# Side-chain replacements in a minibinder against a Bacillaceae protein

The target is the nuclease-associated modular DNA-binding 1 domain-containing protein from Bacillaceae.

Target sequence: MEKKRKKDHPLFYTWNGMMYRCYKPYNSHYKYYGAKGITVDERWHDFWNFVYDIDNRMPNGHLLYRKDYHLDKDIKGGKIYSLENCMVISAEENRKLGYENHQRKIIAFNNTEKILFDSLIDVERQLNIKHGTLTSCLRRGNLNRKTGFRFKYIS

Starting binder sequence: QVDPKEIEEFAKEVKKLHGKKTLKQLVKLGIEKFDNVDVIDTFIQYLAEELGDVSEEELHKAYNQQ

Co-folded model of the target and the binder:
């Protein structure tokens, strides 16, 4: 069986970058990762184990081959890159999750009713309103004609 | 998505400028060529391998001076 070089694999630079920022003190991002105790699961120290897990065991692993998808270790809260702690997410999904962590509640209201939402993403999902439209309505206080509501943060 | 061979091939091209450009200038070419930190880190590793007399640490120092 012919053995492929790991550096020819499409996931090599993702794996290599992860290893460098966790274990190489001279890496420009080590201060945010390895210096803070972020490690890589021992199984993933072998590149081909990493590839196997991405291809066969990671939910949405196939998307890591696409542009704008990332291997995230922060959402589940661990300090480790591992199959159990990591998720494959888009840059857009990562932005939305950071948004939800602010925990500002929102009230949607008009002349007859008001509805409390737990977050901006909650409003966007339930009322099917785009992020930019919602934030504009919050900033300006104007009525969103599609939903029939005005929006404000509860302070 | 960056083809892994593109990273290796570019490191070989940049090696040809060793002695004509500073290490900072060589690293800058990689930063301008690639827009992904993981790809740039891999480029630096390959460039160190191509140069032979310059360590990855020296190249990362040059990167941090950008």

All structures and changes in binding described here are computational predictions, and none has been checked by experiment.

## N64Q

Binder N64, in helix 4, rests against target S28, and glutamine lengthens it by one methylene. Predicted affinity is essentially unchanged. Q64 meets the same serine, so the extra reach appears to add nothing, and the starting design stays.

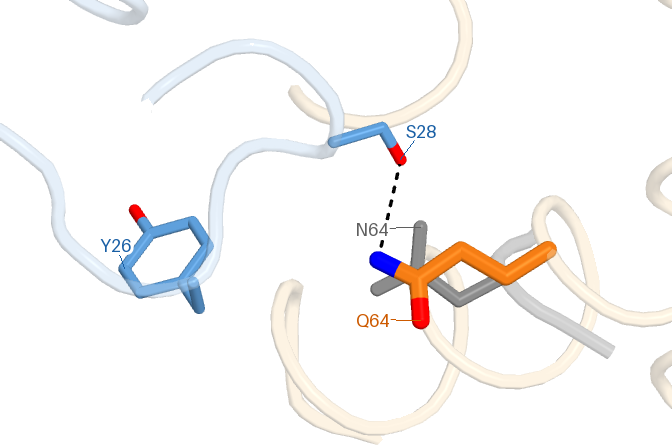
N64Q, with the old side chain in gray, the new one in orange, and target Y26 and S28 in blue. Each close-up shows one of several predicted models, with close polar atoms joined by dashes; a bond that most other predictions lack is treated as absent in the text.

## Q66N

This replacement shortens the binder's last residue, Q66, which has no lasting contact with the target. Predicted affinity holds steady. N66 also lacks a partner, which probably explains the indifference, and it is not kept.

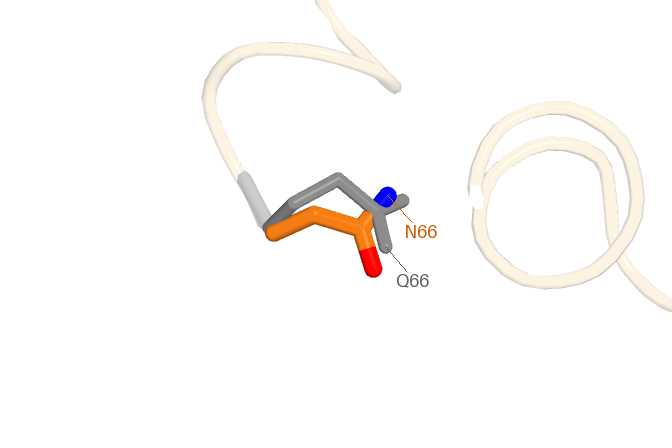
Q66N, with no target residue near enough to draw.

## V39M

In helix 3, binder V39 lies against target Y13. With the longer, more flexible methionine here, predicted affinity increases, and this variant becomes the best design so far.

M39 keeps Y13 and also reaches target K67. Elsewhere, binder V2 and Y63 gain contacts with target K67 and H29, respectively, while hydrogen bonds to target Y13 and Y20 and a salt bridge to target R5 disappear. The added packing plausibly outweighs those polar losses in this setting.

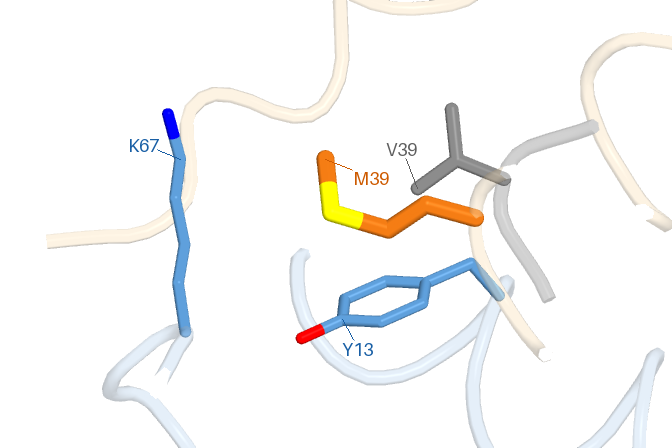
V39M beside target Y13 and K67.

## P4S/E6W

Both replacements fall in helix 1, where binder P4 touches target D8, H9 and P10, and binder E6 forms a salt bridge with target K67. Predicted affinity decreases, and the pair is dropped.

S4 trades the proline's packing for a hydrogen bond to the backbone of target K7, and W6 finds no stable partner. The salt bridge from binder E8 to K7 also goes. Lost packing or lost charge pairing could be responsible, and this variant cannot separate them.

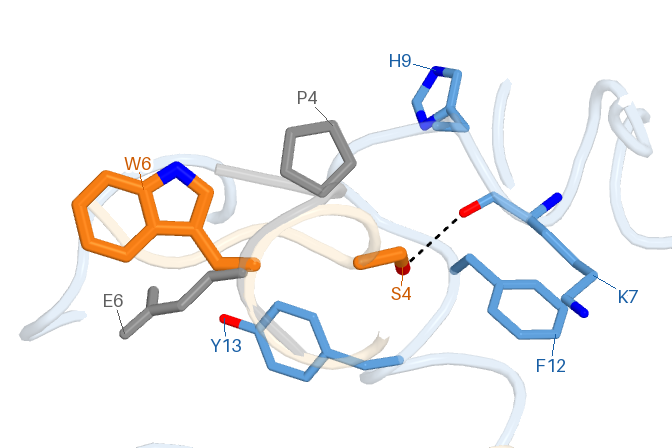
P4S/E6W near target K7, H9, F12 and Y13, with the old binder laid onto the new pose.

## M39V/Q45E

Binder M39, which touches target Y13 and K67, returns to valine. Further along helix 3, Q45, which hydrogen-bonds to target N16, becomes the negatively charged glutamate. Predicted affinity decreases sharply, so M39 and Q45 stay.

V39 touches only Y13. E45 keeps the N16 bond and pairs with target K7, but binder E8 loses its own bridge to that lysine, so one salt bridge may merely displace another. The drop exceeds the earlier gain from V39M, which hints that the glutamate shares the cost.

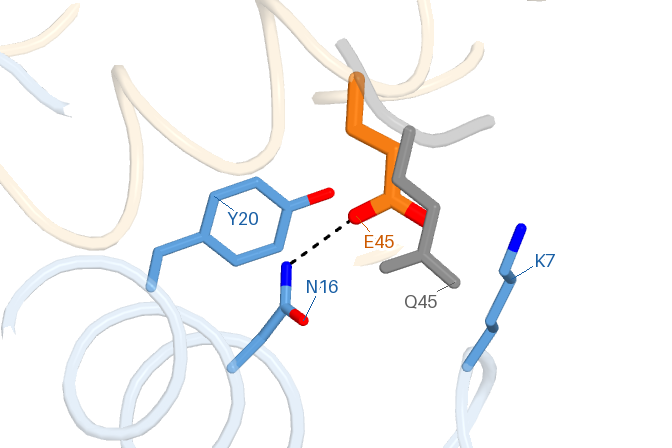
Q45E with target K7, N16 and Y20.

## Q1N

At the binder's N-terminus, Q1 only grazes target Y65 and K67. Shortening it to asparagine leaves predicted affinity about the same. N1 brushes those residues and target R66, apparently too lightly to matter, and Q1 is retained.

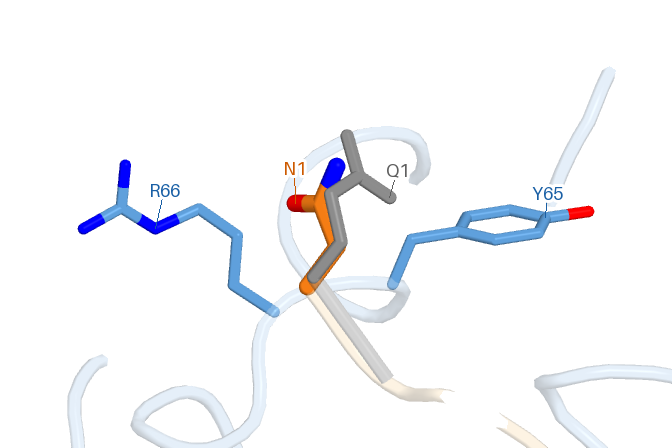
Q1N near target Y65 and R66.

## E6D/Q45N

Two binder side chains each lose a methylene: E6, paired with target K67, and Q45, bonded to target N16. The result is a large decrease in predicted affinity, and neither replacement is kept.

D6 has no steady partner, while N45 still bonds to N16 and also touches target Y20. Binder E56 gains contacts with Y20, but E8 loses its bridge to target K7. Weaker charge pairing along helix 1 is one possible cause, though the shorter amide at 45 may also contribute.

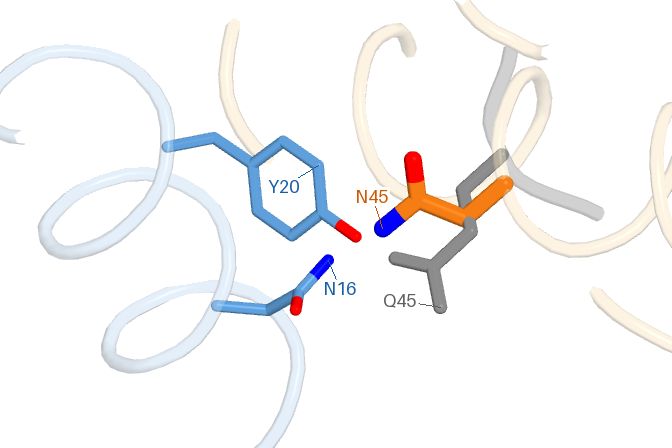
Q45N with target N16 and Y20.

## Y46F

Binder Y46, in helix 3, lies against target K7, and phenylalanine removes only its hydroxyl. Predicted affinity decreases steeply, so tyrosine stays.

F46 still meets K7 and adds target F12. Elsewhere, binder E56 gains target Y20 and binder V2 loses target K67. These contacts do not explain so large a loss, although the comparison suggests that the hydroxyl matters.

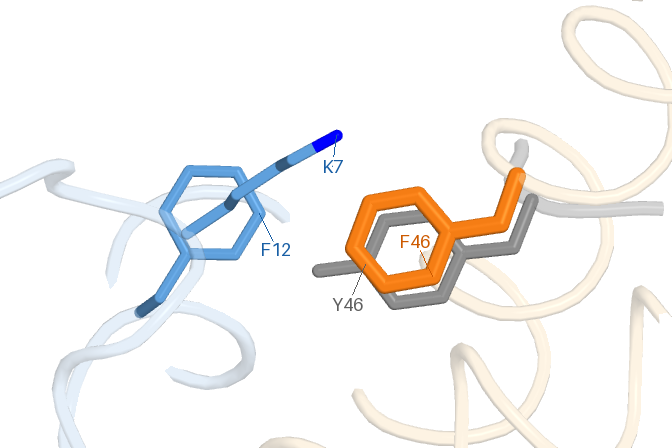
Y46F beside target K7 and F12.

## V37E/E56D

Binder V37, in helix 3, touches target H29, and E56, in helix 4, both hydrogen-bonds to and leans on target Y26. Making the first acidic and shortening the second produces no appreciable change in predicted affinity.

E37 adds a hydrogen bond to H29, and D56 engages both target Y20 and Y26. However, binder H60 and N64 lose their hydrogen bonds to target S28. The gains and losses may cancel, and the V39M variant remains the best design so far.

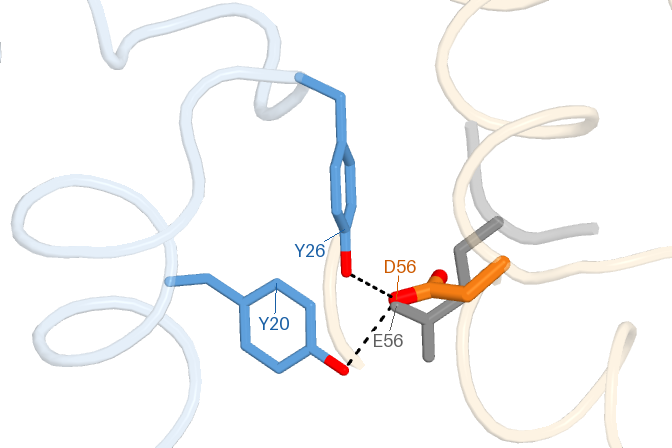
E56D with target Y20 and Y26.

## Y46A

Alanine removes the whole ring that binder Y46 sets against target K7. Predicted affinity decreases greatly, and the variant is discarded. The binder cannot be placed reliably on the target, so there are no new contacts to interpret. Together with Y46F, this suggests that the position needs the complete tyrosine side chain.

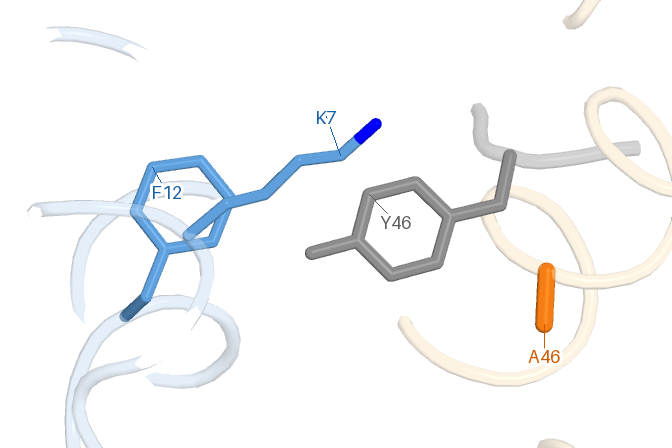
Y46A with target K7 and F12.

## D41W

Binder D41, in helix 3, hydrogen-bonds to target N27. Tryptophan exchanges this small acid for a broad aromatic side chain. Predicted affinity increases strongly, making V39M/D41W the best design so far.

W41 lies across target G17, Y20, R21, N27 and H29. Because glycine has no side chain, G17 probably leaves a hollow on the target helix that the indole can cover, burying surface that aspartate cannot reach. Some helix 4 contacts with target Y26, S28 and H29 are lost, while binder E8 regains its bridge to target R5 and E56 its bond to Y20.

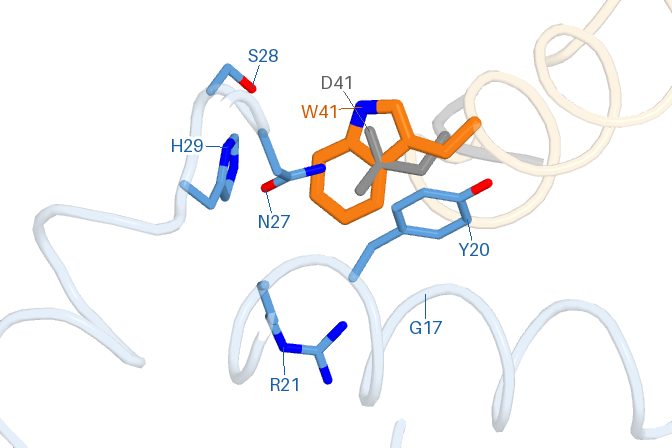
D41W among target G17, Y20, R21, N27, S28 and H29.

## P4N

Binder P4, still against target D8, H9 and P10, now becomes asparagine. Predicted affinity decreases, and proline is retained. N4 bonds to the backbone of H9 and touches target F12, but gives up the original packing. Proline fits well at the start of a helix, and its rigidity may be worth more here than a new hydrogen bond.

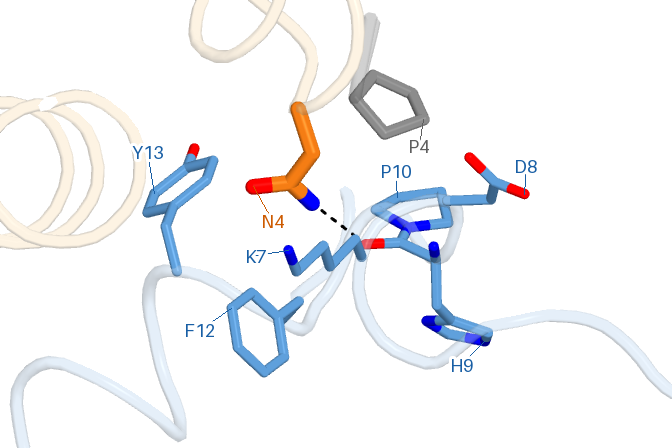
P4N near target K7, D8, H9, P10, F12 and Y13.

## Q1N with W41 present

Binder Q1 still only skims target Y65 and K67 when asparagine replaces it in the V39M/D41W design. Predicted affinity hardly moves. N1 makes just a glancing contact with Y65, consistent with a loosely held terminus, and the replacement is not adopted.

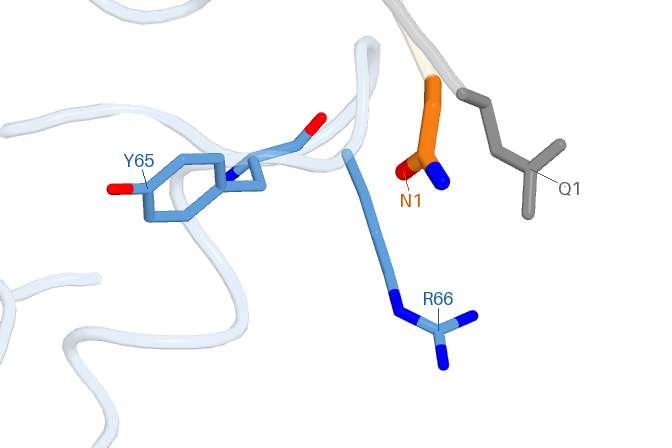
Q1N beside target Y65 and R66.

## P4K

A long, positively charged lysine replaces binder P4 at its contact with target D8, H9 and P10. A large decrease in predicted affinity follows, so proline stays.

K4 touches the same residues, and binder Y46 even gains a bond to the backbone of target K7, so the contacts do not account for the result. Loss of proline's rigidity would fit the serine, asparagine and lysine variants alike. Positive charge near the target's basic N-terminal stretch may add a further penalty.

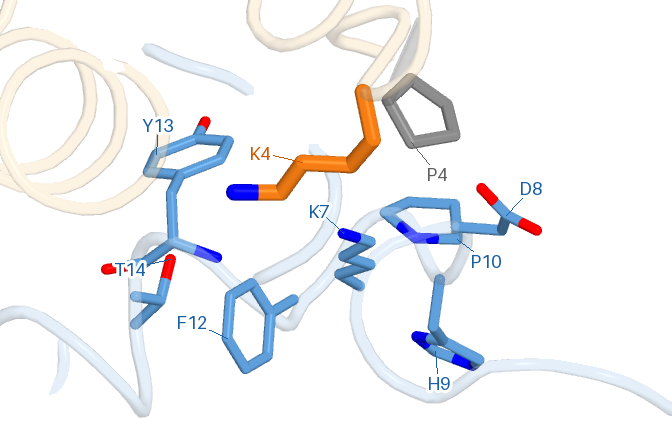
P4K with nearby target residues, including K7, D8, H9 and P10.

## Q1N/M39V

This variant shortens binder Q1, loosely in touch with target Y65 and K67, and restores valine in place of M39, which now contacts only target Y13. Predicted affinity increases, and both replacements are carried forward.

N1 hydrogen-bonds to the backbones of Y65 and K67 and sits against K67, while V39 keeps Y13. Binder V2 loses K67, and P4 loses target H9 and P10. Since Q1N alone is neutral and methionine is favored in the starting design, the benefit seems to depend on the combination. Perhaps the smaller valine lets the terminus settle where asparagine can reach the target backbone.

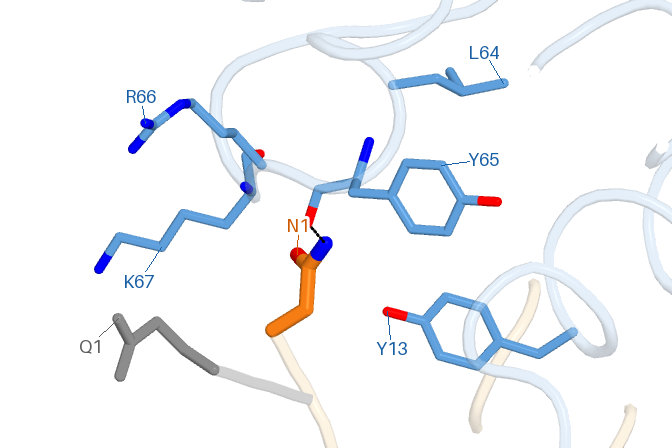
Q1N near target Y13, L64, Y65, R66 and K67, with the old binder laid onto the new pose.

## Q45S/E56V

Binder Q45 hydrogen-bonds to target N16, and binder E56 to target Y20 and Y26. With a short serine and a nonpolar valine in their places, predicted affinity decreases markedly, and the pair is rejected.

S45 bonds to Y20 instead of N16. V56 touches Y20, but its side chain cannot accept a bond from either tyrosine hydroxyl. Binder Y46 and H60 also lose target F12 and N27, respectively. The disrupted polar network is the likely cause, though neither replacement can be blamed alone.

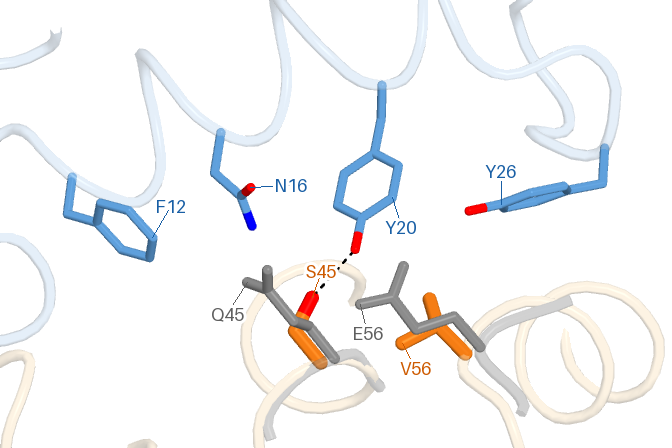
Q45S/E56V with target F12, N16, Y20 and Y26.

## Q1N/D41W and what this target wants

The best design overall differs from the start by Q1N/D41W. Its predicted affinity is much higher, and its interface is modelled with confidence.

Final binder sequence: NVDPKEIEEFAKEVKKLHGKKTLKQLVKLGIEKFDNVDVIWTFIQYLAEELGDVSEEELHKAYNQQ

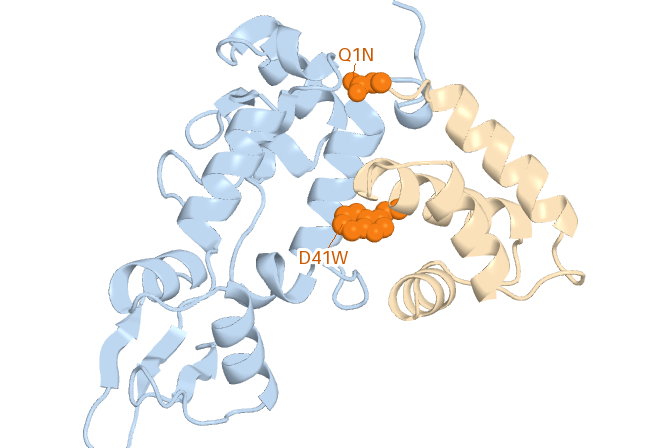
The final complex, with the target in pale blue, the binder in pale orange, and the changed side chains N1 and W41 as orange spheres.

The predictions favor an interface built on binder helix 3. The clearest gain comes from a large aromatic, tryptophan, at 41, covering target G17, Y20, N27 and H29. Tyrosine is preferred at 46, against target K7 and F12. Glutamine at 45, bonded to target N16, appears worth keeping, although it is only ever replaced alongside another residue. Binder D38, T42 and E49 also make contacts, but their importance is untested.

Around this core, the models favor proline at 4 and asparagine at 1 combined with valine at 39. They also suggest an acid at 56 for target Y20 and Y26. The small amide changes at 64 and 66 make little difference.

The predictions argue against trimming Y46, replacing P4, or giving up the hydrogen bonds of Q45 and E56 together. Both variants that alter E6 also fare worse, though each carries a second replacement. A new hydrogen bond or salt bridge does not guarantee higher predicted affinity, so each should be weighed against what it displaces.